# Fitting a nanobody to a helical face of nitrogen regulatory protein P-II

The chemical problem at this site is that greasy and charged side chains share one mostly helical surface. Leucines and alanines sit among lysines, acids and amides, so a binder has to cover the nonpolar parts without stranding polar groups away from water.

The target is nitrogen regulatory protein P-II from Spirochaetales: MKRMEIILNQSIEEDFSEACRLQSVGAHFTKIPSVQGNGFSGPKKGDGVWPQLNACFVIYCSDAECKKIAAIVNLLRKTYPKEGIACFVAPEDFNAV

The starting nanobody is: EVQLVESGGGVVQPGGSLRLSCAASGSSIRDYIMAWYRQAPGKQRELVALILEDGDTDSADSVKGRFTISRVNAKDTVYLQMNSLRPEDTALYYCYMFGIGPRGFLEYWGQGTLVTVSS

This is the structural model for those sequences.
Amino acid sequence: MKRMEIILNQSIEEDFSEACRLQSVGAHFTKIPSVQGNGFSGPKKGDGVWPQLNACFVIYCSDAECKKIAAIVNLLRKTYPKEGIACFVAPEDFNAV
Amino acid sequence: EVQLVESGGGVVQPGGSLRLSCAASGSSIRDYIMAWYRQAPGKQRELVALILEDGDTDSADSVKGRFTISRVNAKDTVYLQMNSLRPEDTALYYCYMFGIGPRGFLEYWGQGTLVTVSS
């Protein structure tokens, strides 16, 4: 089991969601819309100066599903090369109390 | 115009082998997810195997160990090596190509190549 966090501009949020649907992956996700952030492509704060916002997808998936979602992220990065699309993968953890 | 042309289908005895080819024209396959699907008479189309743009693969449980998908990006061609064929593998086999472009999603299907496994 893997945990993935994908952070991307709201303008490409639908592209990510639909690509996952078409590839039958990422069905079990939590989306945090309208998040602020500061990446290498600049701030996204949703205000008059920095009007854009990000969305964050948290997805728990198998190792095979994780590879498919990462491939979708790579395809999106090639399509939107000026956007900083973050993709973090954490292994299935751990006997924490 | 992107086109996918399958070849290599035919009639083969149980236990035999076939190699399917899918040639793409009008686009490189380099940045695409490629797959083979199949549809038997009276059944829904099902995924057989896929290969990611980086070469990683996955296969349906029903064909694991018998079928191998591969890609040669320099030839814009995807292959399906089918070994130890069984009558239940009889189906129309479709090549599938998926990508994301500036104007949305890019999905392409071939016309299919028929594989018949019978004695």
């Amino acid at each position: 089991m893997k945990r993935m966090e994908i952070i991307l501009n709201q303008s490409i949020e639908e592209d990510f969601s639909e690509a996952c649907r078409l590839q039958s992956v990422g069905a079990h996700f939590t989306k945090i819309p309208s998040v602020q952030g500061n990446g290498f492509s600049g701030p996204k704060k949703g205000d008059g100066v920095w009007p854009q916002l990000n969305a964050c997808f948290v997805i728990y998936c198998s190792d095979a599903e994780c590879k498919k979602i990462a491939a979708i992220v790579n395809l999106l990065r090639k399509t939107y090369p000026k956007e900083g699309i973050a993709c973090f993968v954490a292994p299935e953890d751990f006997n924490a109390v | 115009e992107v086109q996918l042309v399958e070849s290599g289908g035919g009639v083969v005895q149980p236990g035999g082998s076939l190699r399917l080819s899918c040639a793409a024209s009008g686009s490189s396959i380099r940045d695409y997810i490629m797959a083979w699907y199949r549809q038997a008479p009276g059944k829904q189309r099902e995924l057989v195997a896929l290969i990611l743009e980086d070469g990683d693969t996955d296969s349906a449980d029903s064909v694991k160990g018998r079928f191998t998908i591969s890609r040669v990006n320099a030839k814009d061609t995807v292959y399906l090596q089918m070994n130890s064929l069984r009558p239940e593998d009889t189906a129309l086999y479709y090549c599938y190509m998926f990508g994301i472009g500036p104007r949305g999603f890019l999905e392409y299907w071939g016309q299919g190549t028929l594989v018949t496994v019978s004695s």

All structures and binding changes here are computed, and none is measured. Numbering runs sequentially along each chain, with no antibody scheme. Mutations are always in the nanobody, and each variant is built on the running best.

## 1. I100F

In CDR3, I100 packs against target L75, L76 and T79, and its backbone hydrogen-bonds to T79. The I100F change is predicted to hurt binding. The variant has no reliable placement on the target, perhaps because a rigid ring fits poorly where an aliphatic chain sat.

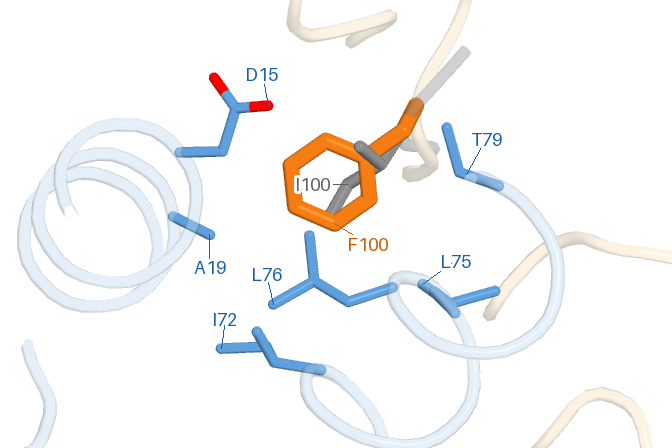
I100F near target L75, L76 and T79, with the old side chain gray, the new one orange and target residues blue. Dashes in these pictures mark polar contacts in a single prediction; some don't hold up in repeat predictions, and the text doesn't count them.

## 2. L50I+L52N

These CDR2 leucines lie against the target, L50 on K68 and L52 on K67 and A71. L50I+L52N yields a binder expected to grip less firmly than the running best, and its orientation is uncertain. Asparagine plausibly makes a poor cover for alanine and the carbon stems of lysines, but the two mutations are not separated here.

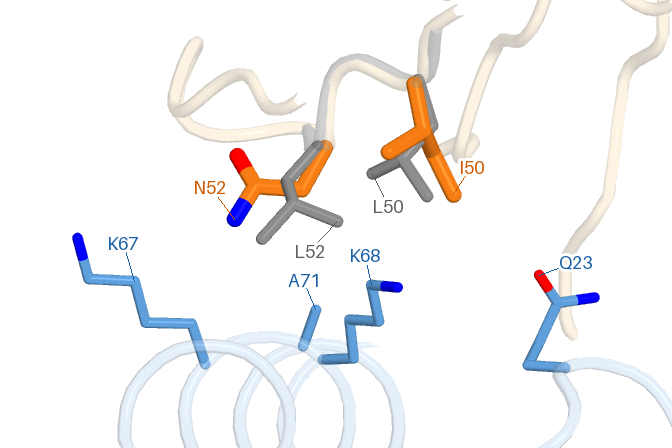
L50I+L52N laid onto the earlier design's pose, near target K67, K68 and A71.

## 3. E53Q+E107L

E53 in CDR2 only grazes target A71, N74 and K78, while E107 in CDR3 rests on target L22. Relative to the running best, E53Q+E107L makes a poorer predicted binder. No dependable complex emerges. Two negative charges disappear together, and either mutation could be responsible.

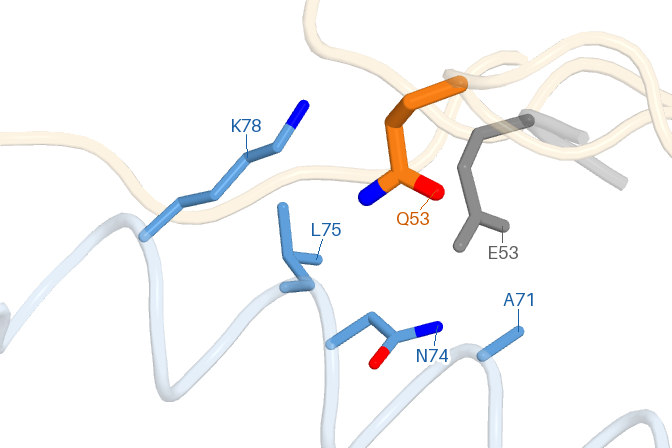
E53Q beside target A71, N74, L75 and K78.

## 4. I100W

Tryptophan now replaces the isoleucine that contacts target L75, L76 and T79. I100W is expected to weaken the complex. The model cannot place it with confidence, and a second aromatic loss suggests that this spot dislikes broad, flat side chains.

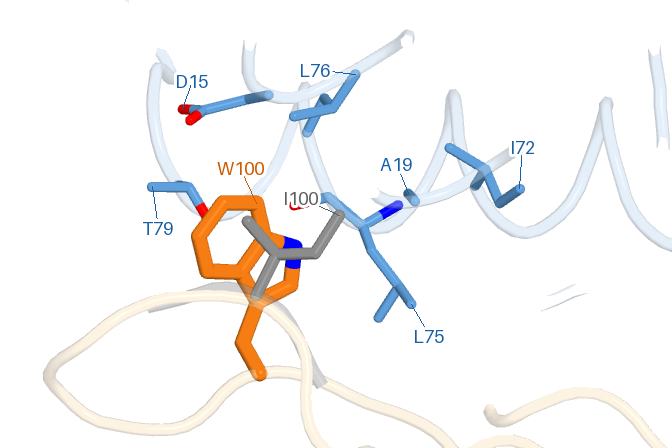
I100W among target D15, A19, L75, L76 and T79.

## 5. I100V

Valine keeps the branching of I100 but offers one carbon less to target L75, L76 and T79. The computed outcome of I100V is a loss, again without a settled binding mode. Valine may be too short to reach across the patch.

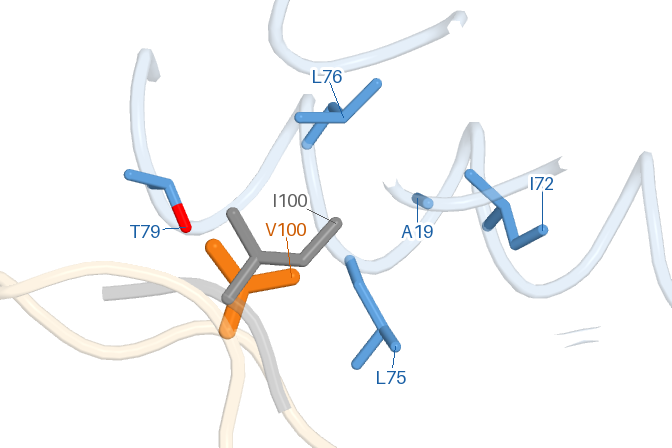
I100V facing target I72, L75, L76 and T79.

## 6. G99K

G99 in CDR3 makes only glancing contact with target L75. For G99K, the predicted consequence is weaker binding. Its position on the target is unresolved. Lysine could crowd L75, or the loop may need a backbone shape that glycine adopts most easily.

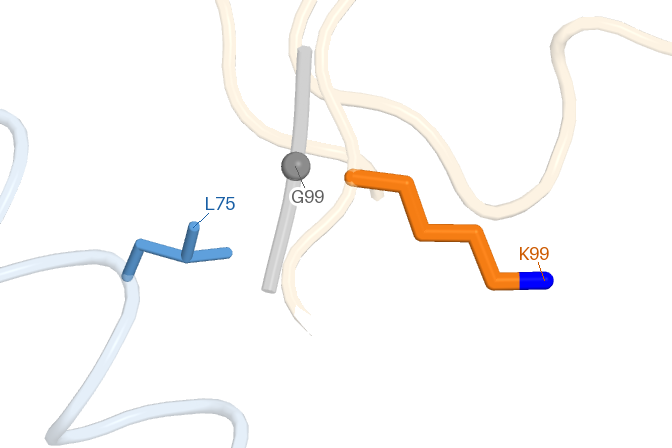
G99K next to target L75.

## 7. L50I+E53Q

This variant pairs two CDR2 mutations seen earlier. L50 packs on target K68, and E53 skims A71, N74 and K78. L50I+E53Q is predicted to help binding and becomes the running best.

I50 keeps the K68 contact. Q53 packs on target A71 and L75 and hydrogen-bonds to both N74 and the A71 backbone. Unlike glutamate, glutamine can donate a hydrogen bond to a carbonyl, and it is cheaper to bury. That is a plausible source of the gain, though neither mutation is tested alone. The result also shifts suspicion in variants 2 and 3 toward L52N and E107L.

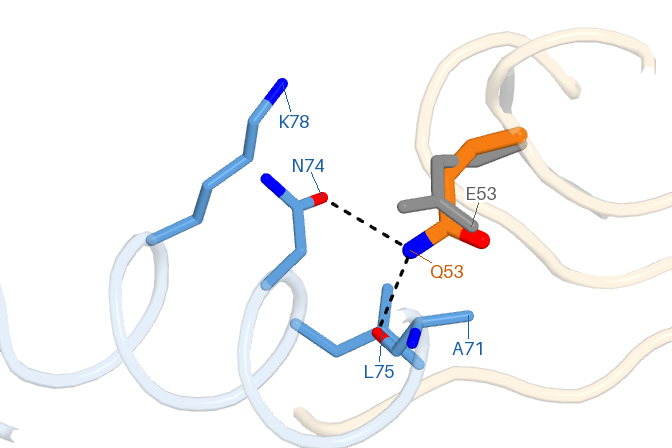
E53Q with target A71, N74, L75 and K78.

## 8. G99Y

Tyrosine replaces the glycine that brushes target L75. G99Y yields a binder predicted to grip far less firmly than the running best, with no trustworthy docked structure. Both a charged chain and a ring now do badly here, which points to limited room or a need for glycine's flexibility.

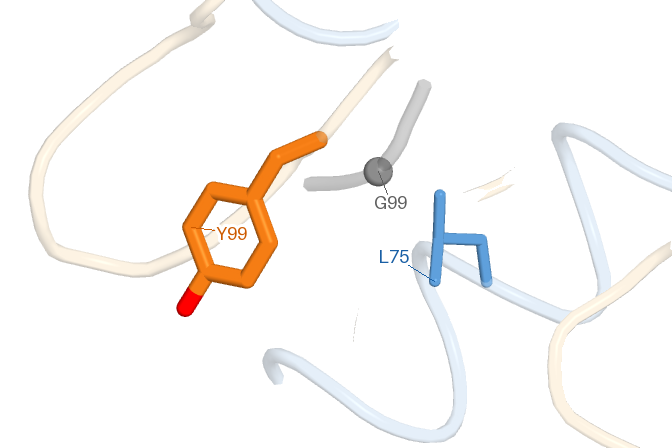
G99Y alongside target L75.

## 9. G101S

G101 in CDR3 lies at the edge of contact with target T79. Relative to the running best, G101S makes a better predicted binder, and it is carried forward. Serine itself still hardly meets T79, but nanobody P102 now packs on T79 and nanobody D56 on K67. The effect may be indirect, through a small shift in the loop or the overall fit.

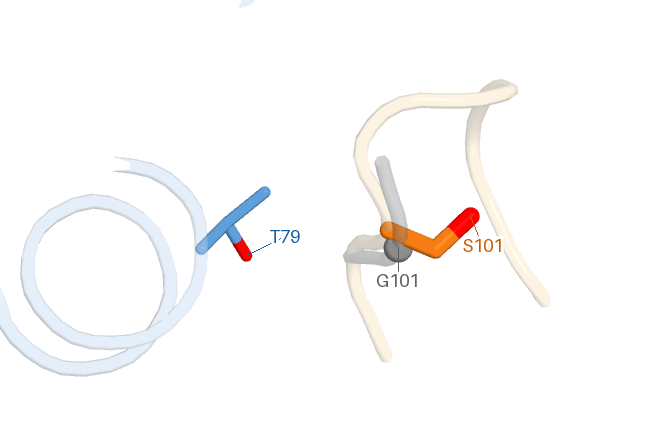
G101S close to target T79.

## 10. E107F

E107 leans on target L22, and phenylalanine offers that leucine a nonpolar partner. E107F is expected to weaken the complex greatly. No convincing bound arrangement is found. Together with the variant carrying E107L, this suggests that the position prefers a polar group, possibly because its tip stays in water.

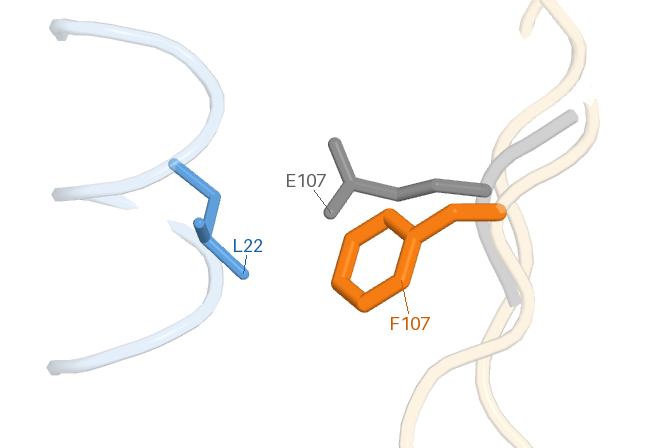
E107F beside target L22.

## 11. F98L+P102S

In CDR3, F98 spans target A19, L22, Q23 and L75, and P102 sits on T79. The modelled outcome of F98L+P102S is a large loss, and the binding geometry becomes uncertain. Leucine may underfill the space between the helices, and serine may loosen a loop that proline held. The blame cannot be divided.

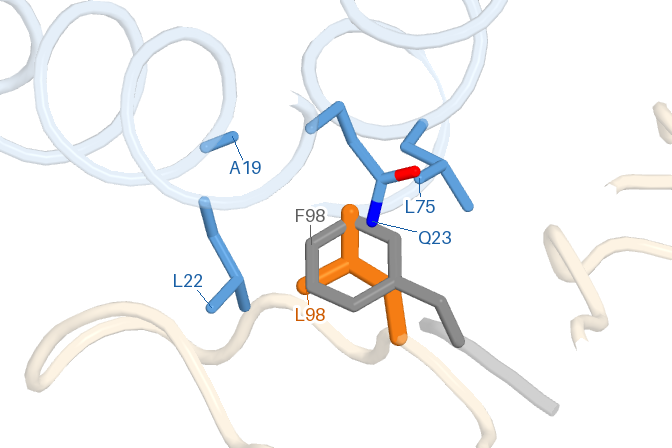
F98L amid target A19, L22, Q23 and L75.

## 12. L52Y+I100V

L52 now covers target K67, K68 and A71, while I100 holds L75, L76 and T79. For L52Y+I100V, the computed consequence is much weaker binding, without a credible placement. I100V is already unfavorable alone. Tyrosine may add crowding against the helix, but its share is unknown.

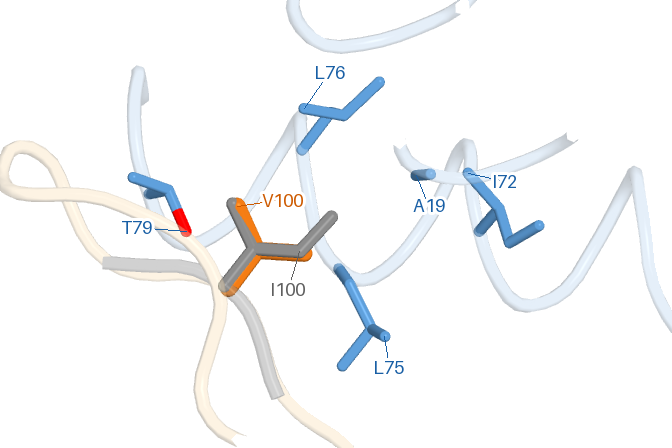
I100V near target L75, L76 and T79.

## 13. Y96I

Y96, at the base of CDR3, hydrogen-bonds to target Q23. The Y96I change is predicted to hurt binding badly. The model no longer settles on a complex. Isoleucine has neither the reach nor the hydroxyl for that bond, and the ring may also support the nanobody's own fold.

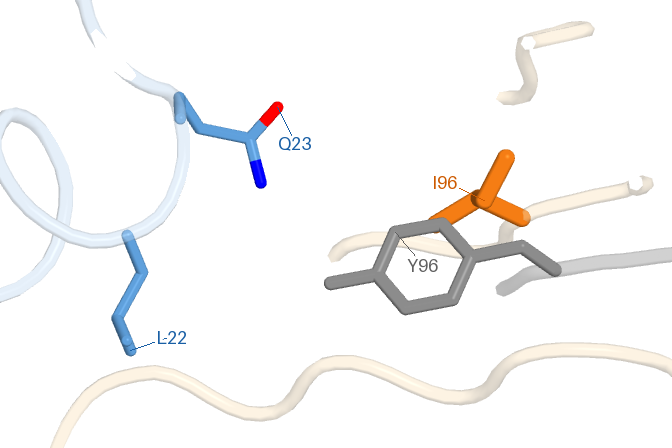
Y96I with target L22 and Q23.

## 14. F105I

F105 in CDR3 lies across target D15, E18, A19 and L22. F105I yields a binder expected to grip more firmly, and it becomes the running best. I105 keeps E18, A19 and L22 but leaves D15, and nanobody D56 loses its packing on K67. The shrinking contacts don't explain the gain. Possibly a compact side chain suits A19 and L22 while keeping grease away from the charge of D15.

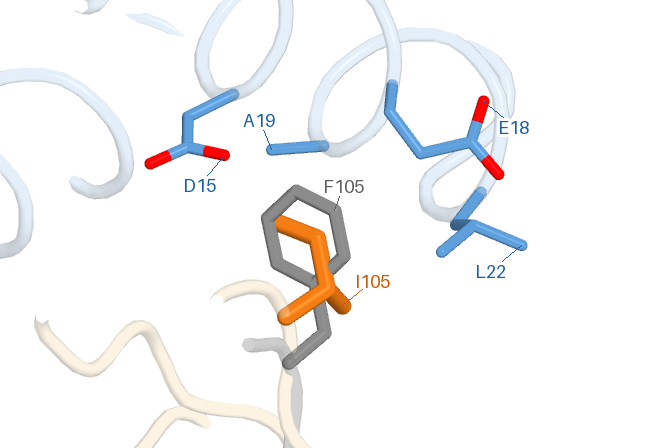
F105I against target D15, E18, A19 and L22.

## 15. S101G

S101, now faintly touching target D15, T79 and Y80, reverts to glycine. Relative to the running best, S101G makes a roughly equivalent predicted binder, so serine stays. G101 still skirts T79 and Y80, and nanobody I100 gains packing on D15. Serine's earlier advantage appears to be marginal or dependent on its neighbors.

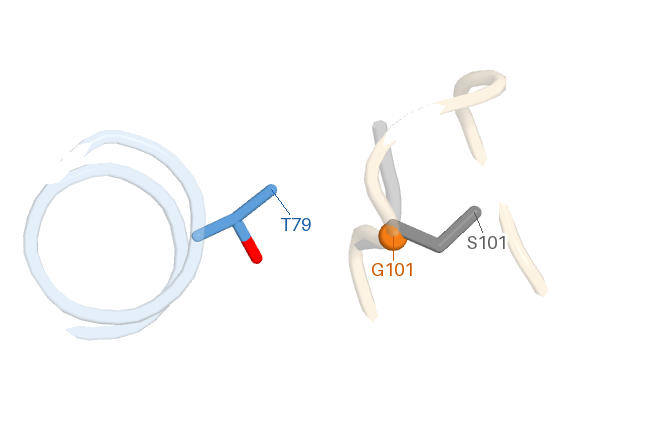
S101G next to target T79.

## 16. D58E+S101G

D58 in CDR2 forms a salt bridge with target K68, and S101 lightly contacts D15, T79 and Y80. D58E+S101G is expected to leave the complex about as strong, and it is not adopted. E58 keeps the salt bridge, G101 stays peripheral, and nanobody I100 again reaches D15. Since S101G is neutral alone, the flexible lysine seems to accept either length of acid.

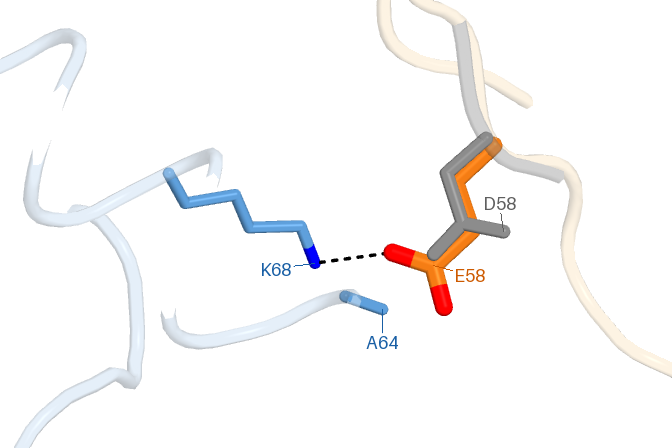
D58E near target A64 and K68.

## 17. I100M

At this stage I100 packs on target L75 and L76, with its backbone bonded to T79. The predicted outcome of I100M is essentially no change, so isoleucine stays. M100 keeps the backbone bond and packs on D15, L76 and T79. It gives up L75, as do nanobody I33 and Q53. A flexible aliphatic chain apparently trades contacts evenly where rings and valine did poorly, although those were tested on earlier designs.

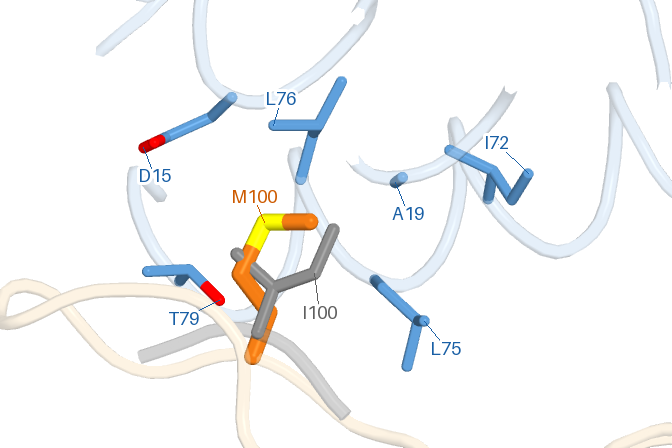
I100M among target D15, L75, L76 and T79.

## What this target wants from a binder

The best design overall is variant 14, carrying L50I+E53Q+G101S+F105I: EVQLVESGGGVVQPGGSLRLSCAASGSSIRDYIMAWYRQAPGKQRELVAIILQDGDTDSADSVKGRFTISRVNAKDTVYLQMNSLRPEDTALYYCYMFGISPRGILEYWGQGTLVTVSS

Its predicted binding is far better than that of the starting nanobody, though the modelled interface is only moderately confident.

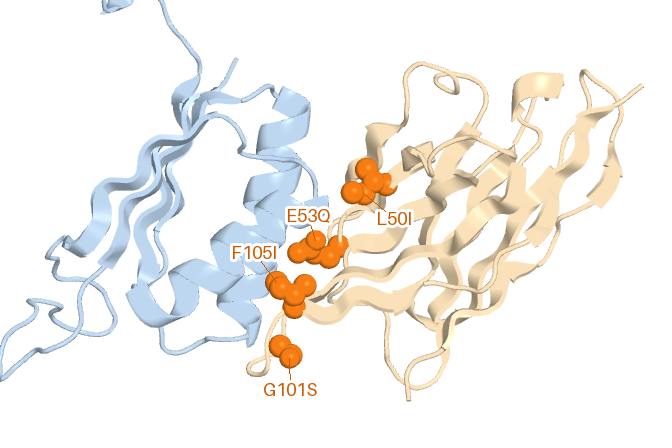
The final complex, with the target pale blue, the nanobody pale orange and side chains that differ from the start as orange spheres.

The predictions favor a closely fitted nonpolar center over target A19, L22, L75 and L76. In the nanobody, that means keeping F98, using isoleucine or methionine at 100 with its backbone bonded to target T79, and choosing isoleucine over phenylalanine at 105. Aliphatic I33, I50 and L52 cover the neighboring stretch from target K67 to L75.

Around that center, the favored designs supply matching polar partners: Q53 for target N74 and the A71 backbone, Y96 for Q23, either acid at 58 for K68, and D31, never varied, for K78. Position 101 accepts serine or glycine in the final setting. Support for I50, L52, Q53, F98 and P102 comes from contacts and paired mutations, so their individual roles are less certain.

The predictions argue against replacing G99 with a large side chain, putting a ring or valine at 100, swapping Y96 for isoleucine, or making E107 hydrophobic. On this surface, they favor fit and matched polarity over added hydrophobic bulk.